The target is a Bacteroidota protein containing a lysidine-tRNA(Ile) synthetase C-terminal domain, and its sequence here may cover just one domain: MFVDENALQFPLILRTKQNGDKFIPLGMKGFKKISDYFIDEKVPLHLKSDIPILVNGNGEVIWIAGMRQDNRYKLTKATKKVAIFELENY

The starting binder is a nanobody: QVQLQESGGGLVAAGGSLRLSCAASGNLSGLWQVGWYRQAPGKERELVASIIARFFRLYADSVKGRFTISRDNAKNTVYLAMASLKPEDTAVYYCAASRAPKGRQIVVLDGNYDYWGQGTQVTVSS

Folding the sequences together gives this model.
């Protein structure tokens, strides 16, 4: 997952979904609850509690790890330096 | 108390490979984030790669696909496998590590680490 370094507010938080979590899926303009996103993507119930959510220091969701980036965190023409986040199997 | 010692640096031809090692004395299991930074002459220190909580990785764009960070807790060692090396990779490489803040969630730090190694020189000839 590619993100503009200047959009990041450290420290970031890596956690599982909490009630009411929402993000703007890449390519979309409106908010979507992460719970609704998991239903639409047909995520099995037993995996929903294991999927990491990367959260910016300002409280915004950046990335549903391995699945979908938030549209607010995509690269732009103004991007000078890029960070790459990678989820590894464990 | 944790002490970090880098090894594996040296001179290598462009297109070549090296593997850096960062050996930790003390309890590595308490270390939350371990990373590699580099500094070339006349430049600021920059992130190369870091590993958080054994499964989450952060890379600088300039090294993605060429460098791989890994961790072996049994040996108290973190590795940086470097492939397809370029002259612009020439720098002193530093290992750095931090403990998580008490109590909770997986945090991702930028550059503000508790422990730093002394550095190892990597020189890539053209």
């Amino acid at each position: 997952m590619f993100v503009d370094e200047n959009a990041l507010q450290f420290p970031l938080i890596l956690r599982t979904k909490q009630n009411g979590d929402k993000f703007i899926p890449l390519g979309m303009k409106g908010f979507k609850k992460i719970s609704d996103y998991f239903i639409d993507e047909k995520v099995p119930l037993h995996l929903k509690s294991d999927i990491p959510i990367l959260v910016n220091g300002n409280g915004e969701v950046i990335w549903i790890a391995g699945m979908r980036q938030d549209n607010r965190y995509k690269l732009t023409k103004a991007t000078k330096k890029v960070a790459i986040f990678e989820l590894e199997n464990y | 108390q944790v002490q970090l010692q880098e090894s594996g640096g040296g001179l290598v031809a462009a297109g070549g490979s090296l593997r850096l090692s960062c050996a930790a004395s003390g309890n590595l299991s308490g270390l939350w984030q371990v990373g590699w930074y580099r500094q070339a002459p006349g430049k600021e220190r920059e992130l190369v790669a870091s590993i958080i909580a054994r499964f989450f990785r952060l890379y600088a764009d300039s090294v993605k696909g060429r460098f791989t960070i890994s961790r072996d807790n049994a040996k108290n060692t973190v590795y940086l496998a470097m492939a397809s090396l370029k002259p612009e990779d020439t720098a002193v490489y530093y290992c750095a590590a931090s403990r998580a803040p008490k109590g909770r969630q997986i945090v991702v730090l930028d550059g503000n680490y508790d422990y730093w190694g002394q550095g190892t020189q990597v020189t890539v000839s053209s």

Both chains are numbered sequentially, without an antibody numbering scheme. The site centers on two largely hydrophobic stretches of target strand, L12 to R15 and V82 to L87, with L54, W63 and the acidic E5, D50 and E88 nearby. The binder's CDR3 pairs backbone to backbone with the first stretch and its CDR2 with the second, helped by framework residues D61 and K64. All structures and binding effects here are computed predictions, not measurements.

Is binding preserved, improved or reduced following Y59D, I106T and V107L? In CDR2, Y59 pairs with target I84 and touches E86; in CDR3, I106 pairs with target L14 and V107 rests on P11. Predicted binding is sharply reduced, and no reliable pose emerges. An aspartate beside the target's E86 may be repelled, though any of the substitutions could contribute.

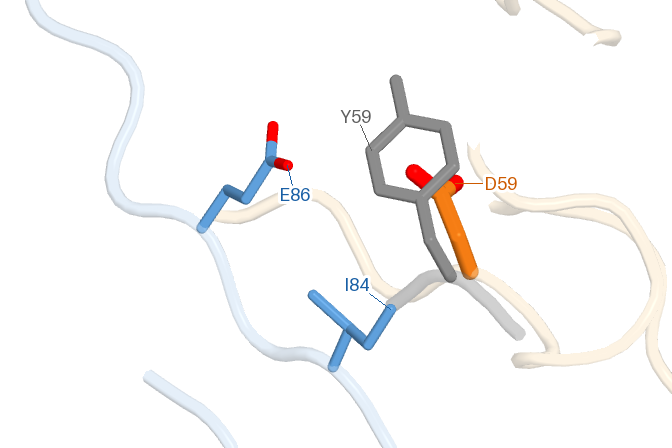
Y59D near target I84 and E86, with the old side chain gray, the new one orange and target residues blue. The close-ups each come from a single predicted structure, whose polar contacts are dashed; the description keeps to bonds found in a majority of the models.

Suppose we introduce F56V in CDR2, with Q105Y and L109F in CDR3. What happens to binding? F56 nestles among target L14, L54, W63 and F85, Q105 touches I13, and L109 grazes F10 and P11. Predicted binding decreases. Y105 meets target R15 and F109 meets F10, but V56 retains only L14, suggesting that valine is too short for this hydrophobic pocket.

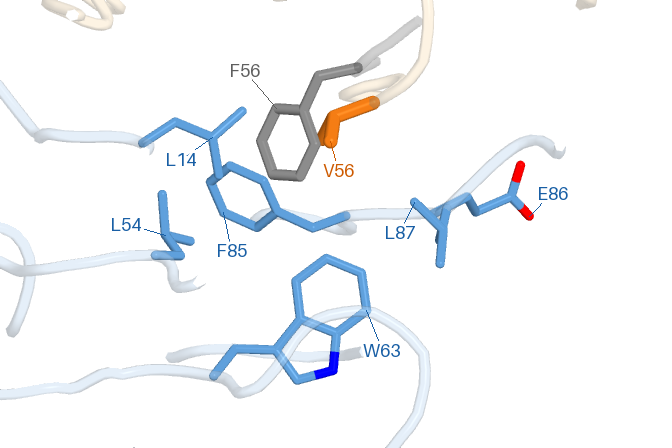
F56V amid target L14, L54, W63 and F85.

Could F56N, L58Y and Y59L give the binder a tighter hold? These CDR2 residues occupy the target's pocket, lean on its F85 and pair with its I84, respectively. No, the predicted hold is much looser, with no dependable pose. Burying a polar asparagine among hydrophobic side chains is one plausible cost.

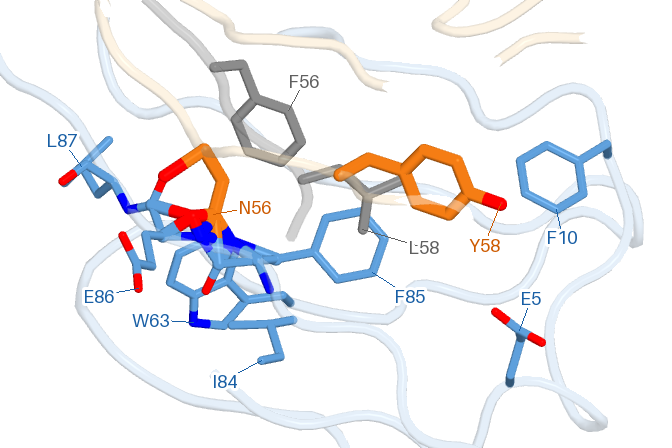
F56N and L58Y near target E5, W63 and F85.

Would V108D and D110N compromise the hold? In CDR3, V108 packs against target L12 and shares a backbone hydrogen bond with it, while D110 touches F10. Yes, severely, according to the prediction, which finds no convincing pose. A charge against the target's leucine seems the likelier problem, since it would have to shed water without gaining a partner.

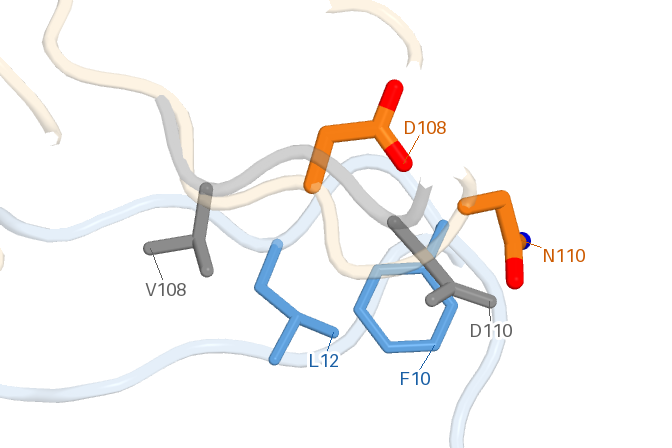
V108D and D110N beside target F10 and L12.

Would a variant with F55R, V108I and L109P outcompete the best design so far, still the starting one? CDR2's F55 lies against target L14, L87 and Y90 and pairs with E88; V108 holds L12, and L109 brushes F10 and P11. No, it is predicted to lose. R55 gives up target L14, I108 keeps valine's contacts, and the binder's F56 trades L54 for A65. Proline may also distort CDR3 beside its paired backbone.

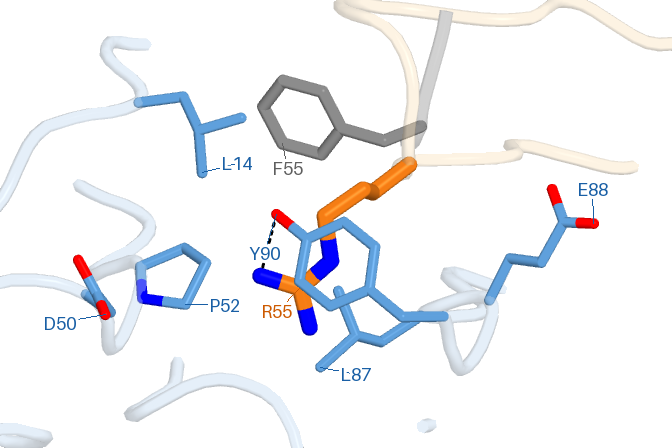
F55R near target L14, L87, E88 and Y90.

Is binding preserved, improved or reduced following F56Y, L58Y and Y59V? The original residues sit in the target's pocket, on its F85, and along its I84 and E86. Predicted binding is greatly reduced, without a trustworthy pose. The pocket may not accommodate tyrosine's hydroxyl, but the neighboring substitutions cloud that reading.

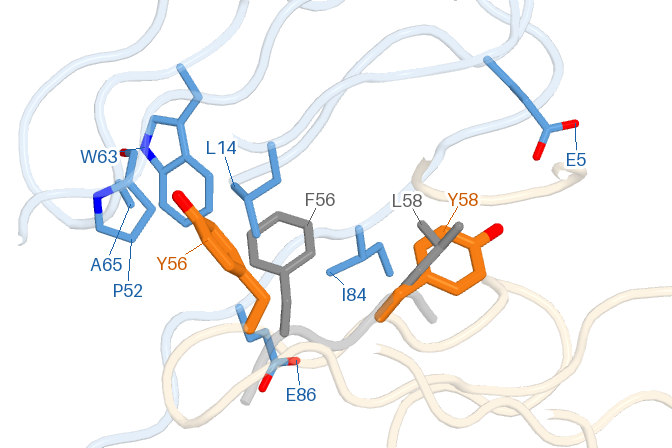
F56Y and L58Y near target E5, L14 and W63.

What happens to binding with I106L and V107M? I106 packs and pairs with target L14, and V107 touches P11. Predicted binding decreases steeply, and the binder finds no settled pose. Both substitutions stay hydrophobic but remove branching at the beta carbon, which favors an extended strand, so CDR3 may pair less readily.

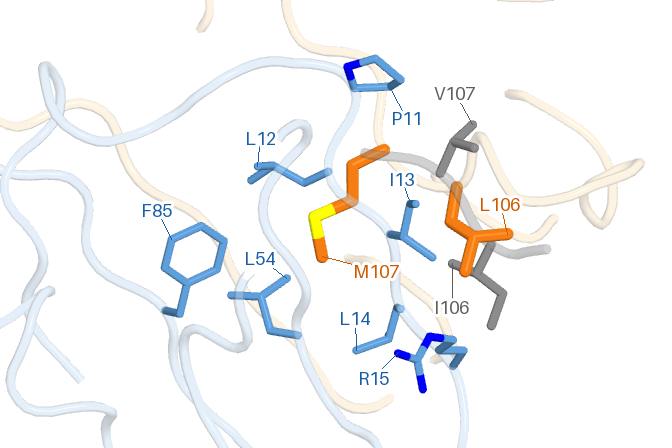
I106L and V107M along target P11, L12, I13 and L14.

Could F55V and V108I tighten the hold? F55 covers target L14, L87 and Y90, and V108 sits on L12. No, the modelled hold is looser. V55 keeps target L14 and picks up P52 but loses L87 and Y90, while I108 preserves its contacts. Less coverage at 55 or extra bulk at 108 could be responsible.

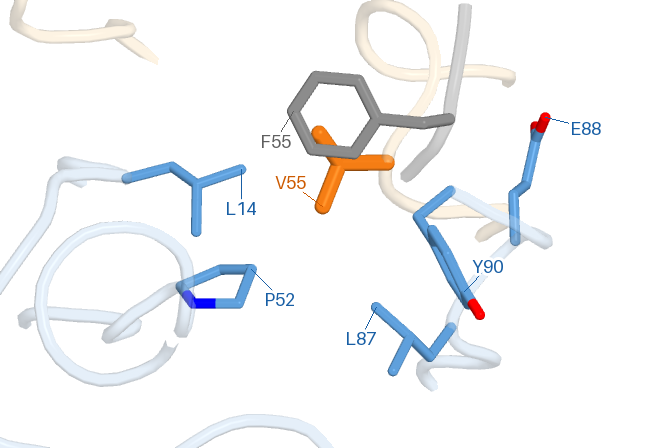
F55V near target L14, P52, L87 and Y90.

Would F56M, R57K and L58Y compromise the hold? F56 fills the target's pocket, R57 pairs with its E86 and touches E88, and L58 leans on F85. Unlikely; the hold is predicted to tighten, and this variant becomes the best design so far. K57 forms a salt bridge with target E88, while Y58 hydrogen-bonds to E5 and spans A83 and F85. These gains may outweigh M56 packing only on W63 and the binder's K64 losing its salt bridge to E86. L58Y also appeared in two much weaker variants, so its company evidently matters.

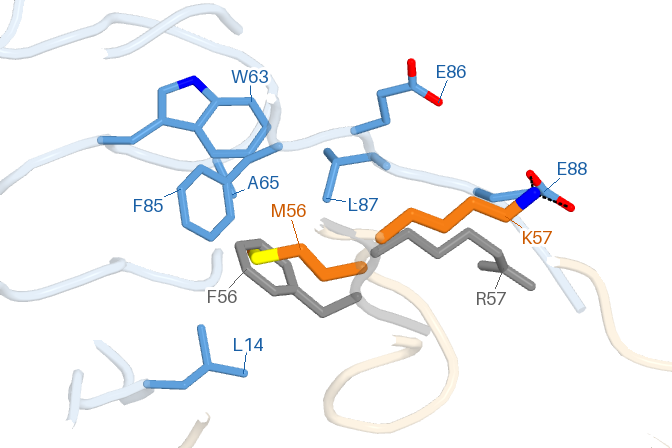
F56M and R57K near target W63, F85, E86 and E88.

Would a variant adding R54G and F55R outcompete this new design? In CDR2, R54 only skims target E88, while F55 now touches L14, P52 and L87. Plausibly not; they look evenly matched in the prediction. G54 makes no lasting contact, and R55 lies on target L87 and Y90, still pairing with E88. Either both changes matter little here or their effects cancel.

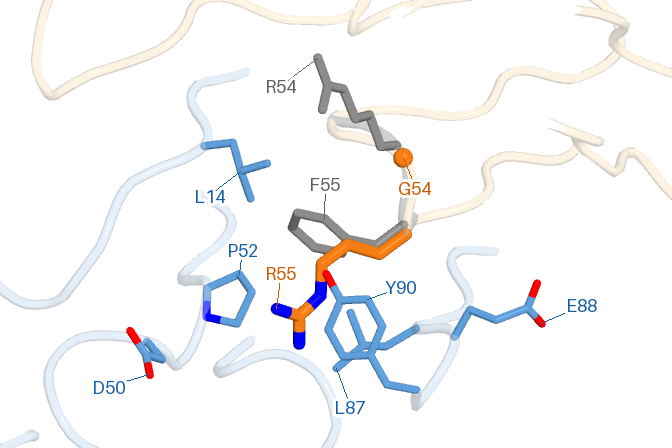
F55R and R54G near target L14, L87, E88 and Y90.

Is binding preserved, improved or reduced following F55R and D110R? F55 rests on target L14, P52 and L87, and D110 now touches P11. Predicted binding is improved, making this the best design so far. R110 forms a salt bridge with target E5 and packs on F10, R55 hydrogen-bonds to the backbone of D50, and M56 gains L14. Reversing the charge near E5 is an appealing explanation, since earlier F55R variants bring no gain, but neither substitution is tested alone.

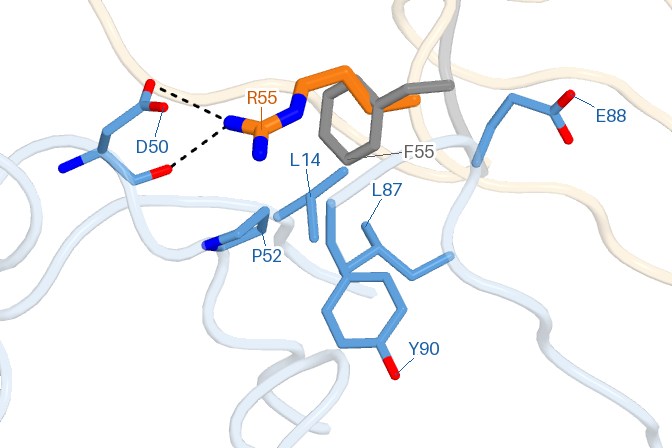
F55R near target D50, P52 and E88.

Suppose V108I and L109P are added. What happens to binding? V108 pairs with target L12, and L109 lightly touches F10 and P11. Predicted binding decreases. Both positions keep their contacts, but the binder's R110 loses its salt bridge to target E5. Proline's rigid backbone may misdirect the arginine next door.

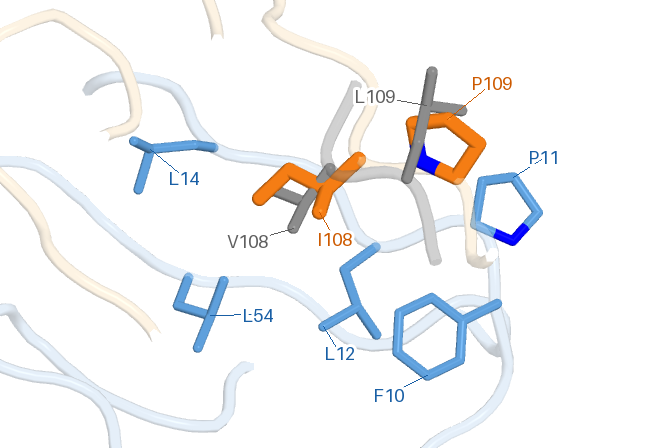
V108I and L109P beside target F10, P11 and L12.

Could Y58I and V107I give a tighter hold? Y58 spans target A83 and F85, and V107 touches P11. No, a looser hold is predicted. I107 keeps target P11, but I58 loses A83, and the binder's D61 lets go of K81 and a hydrogen bond to V82. Although K64 regains its salt bridge to target E86, the smaller residue at 58 may seat CDR2 less well.

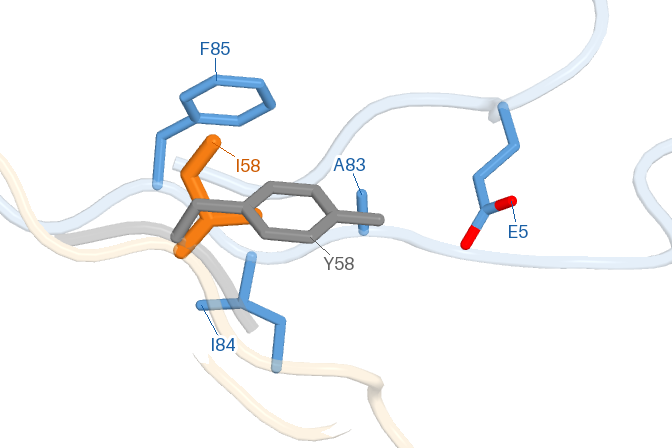
Y58I near target E5, A83 and F85.

Would Y59F, I106W and L109H compromise the hold? Y59 lies along target I84 and E86, I106 pairs with L14, and L109 grazes F10 and P11. Yes, the prediction is a weaker hold. All three new residues keep the same partners, so the contacts do not explain the loss.

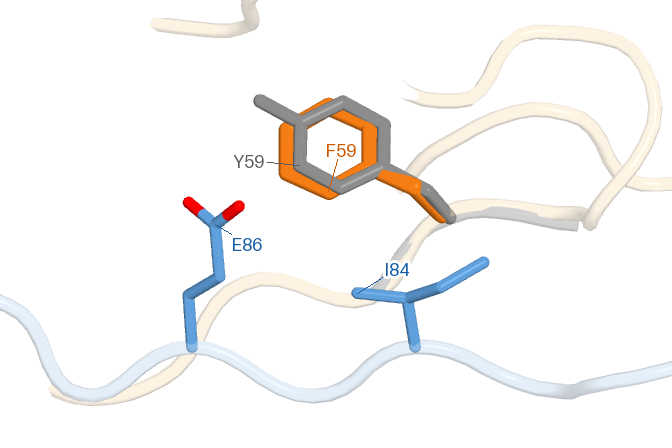
Y59F beside target I84 and E86.

Would a variant with Y58L, R104D and L109P outcompete the best design so far? Y58 covers target A83 and F85, CDR3's R104 has no stable partner, and L109 brushes F10 and P11. No, it is predicted to lose heavily. L58 keeps both contacts and D104 just reaches target R15. As with Y58I, however, the binder's Y59 stops packing on I84 and its D61 loosens from K81 and V82, hinting that the ring at 58 helps position them.

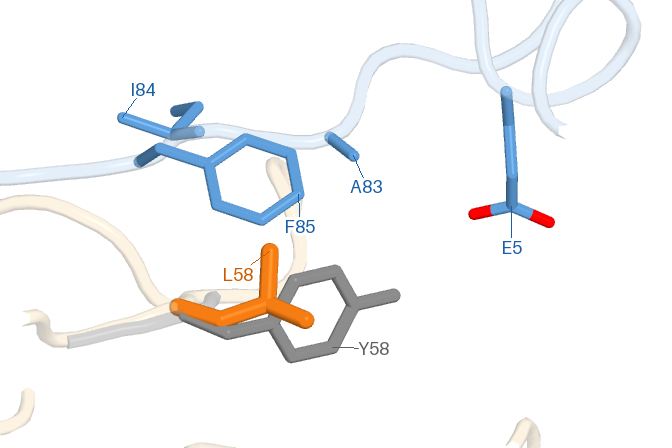
Y58L near target E5, A83 and F85.

Is binding preserved, improved or reduced following R104H and R110W? R104 makes no consistent contact, while R110 bridges to target E5 and touches F10. Predicted binding is reduced. H104 remains unengaged, and W110 instead pairs with target L12 and packs on L12, L54 and F85. This suggests a rearranged CDR3 whose new hydrophobic contacts do not repay the lost charge pair.

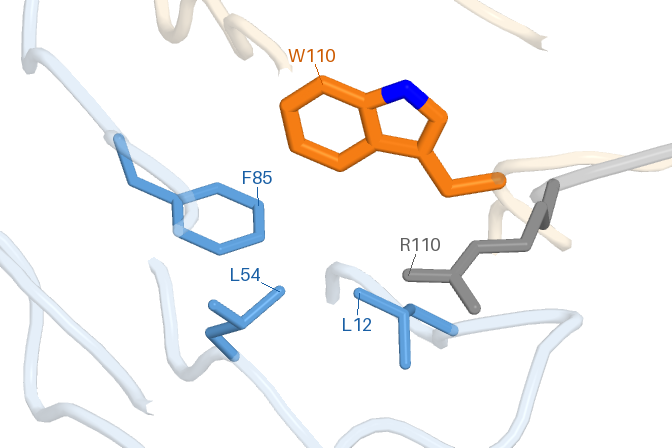
R110W near target L12, L54 and F85, with the old binder laid onto the new pose.

What happens to binding with R55W, M56E and R110Y? R55 hydrogen-bonds to target D50's backbone, M56 now reaches L14, L54, W63 and F85, and R110 engages E5. Predicted binding decreases drastically, leaving no credible pose. Putting glutamate in a hydrophobic pocket is probably costly, as may be removing two positive charges from an interface bordered by acids.

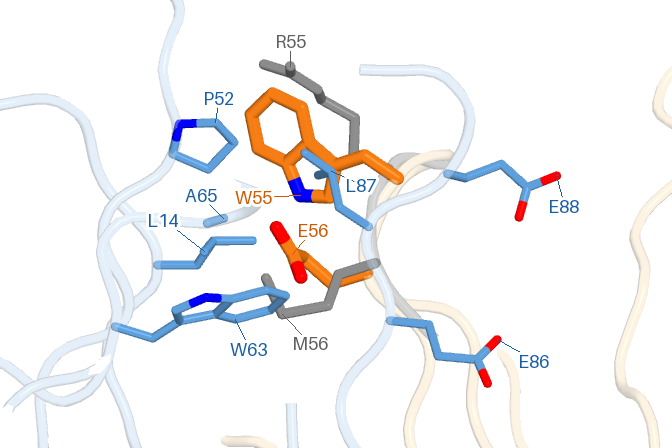
M56E and R55W near target L14, P52 and W63, with the variant laid onto the earlier design's pose.

Could R55Y and Y59I tighten the hold? R55 contacts target D50, P52 and E88, and Y59 packs on I84 and E86. No, the computed hold is far looser. Y55 gains target L14 but loses the bond to D50, I59 stops packing on I84, and the binder's D61 loses K81 and its hydrogen bonds to V82. Both ends of this paired stretch may be less well secured.

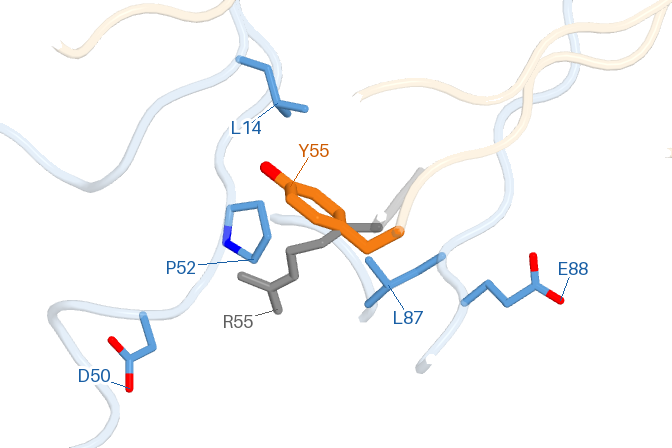
R55Y near target L14, D50 and P52.

Would Y58F and I106L compromise the hold? Y58 rests on target A83 and F85, and I106 pairs and packs with L14. Yes, the predicted hold weakens. F58 keeps both contacts, whereas L106 loses the backbone bond and only skims target L12, I13 and L14. That again suggests a need for isoleucine's shape, though the missing hydroxyl at 58 may also count.

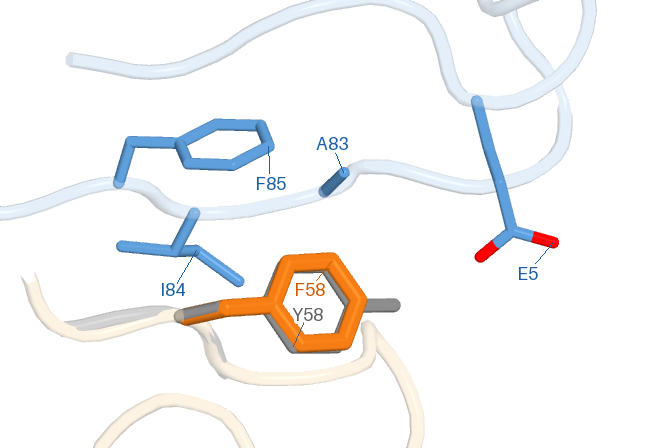
Y58F near target E5, A83 and F85.

The best design overall carries F55R, F56M, R57K, L58Y and D110R. It is predicted to bind far better than the start, with moderate confidence in its modelled interface: QVQLQESGGGLVAAGGSLRLSCAASGNLSGLWQVGWYRQAPGKERELVASIIARRMKYYADSVKGRFTISRDNAKNTVYLAMASLKPEDTAVYYCAASRAPKGRQIVVLRGNYDYWGQGTQVTVSS

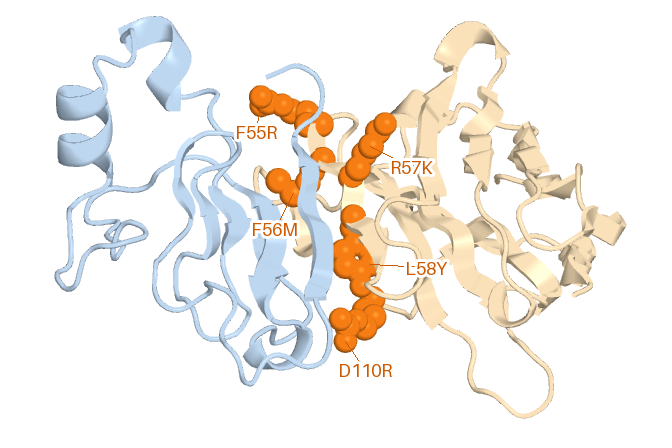
The whole final complex, with the target pale blue, the binder pale orange and side chains that differ from the start as orange spheres.

The predictions favor a binder that pairs with both target strands: positions 55, 57, 59 and 61 with target E88, E86, I84 and V82, and positions 106 and 108 with L14 and L12. They favor a hydrophobic side chain long enough for the pocket at 56, such as methionine, tyrosines at 58 and 59, and beta-branched isoleucine, valine and valine at 106 to 108. Around this core they favor positive residues, with R55 at the backbone of target D50, K57 at E88 and R110 at E5.

Because the substitutions come in groups, these preferences remain inferences. The predictions argue against short, polar or charged residues at 56, acid at 59 or 108, leucine at 106 and proline at 109. Even mild hydrophobic swaps in CDR3 appear only in variants predicted to bind less well, so shape seems to matter as much as hydrophobicity.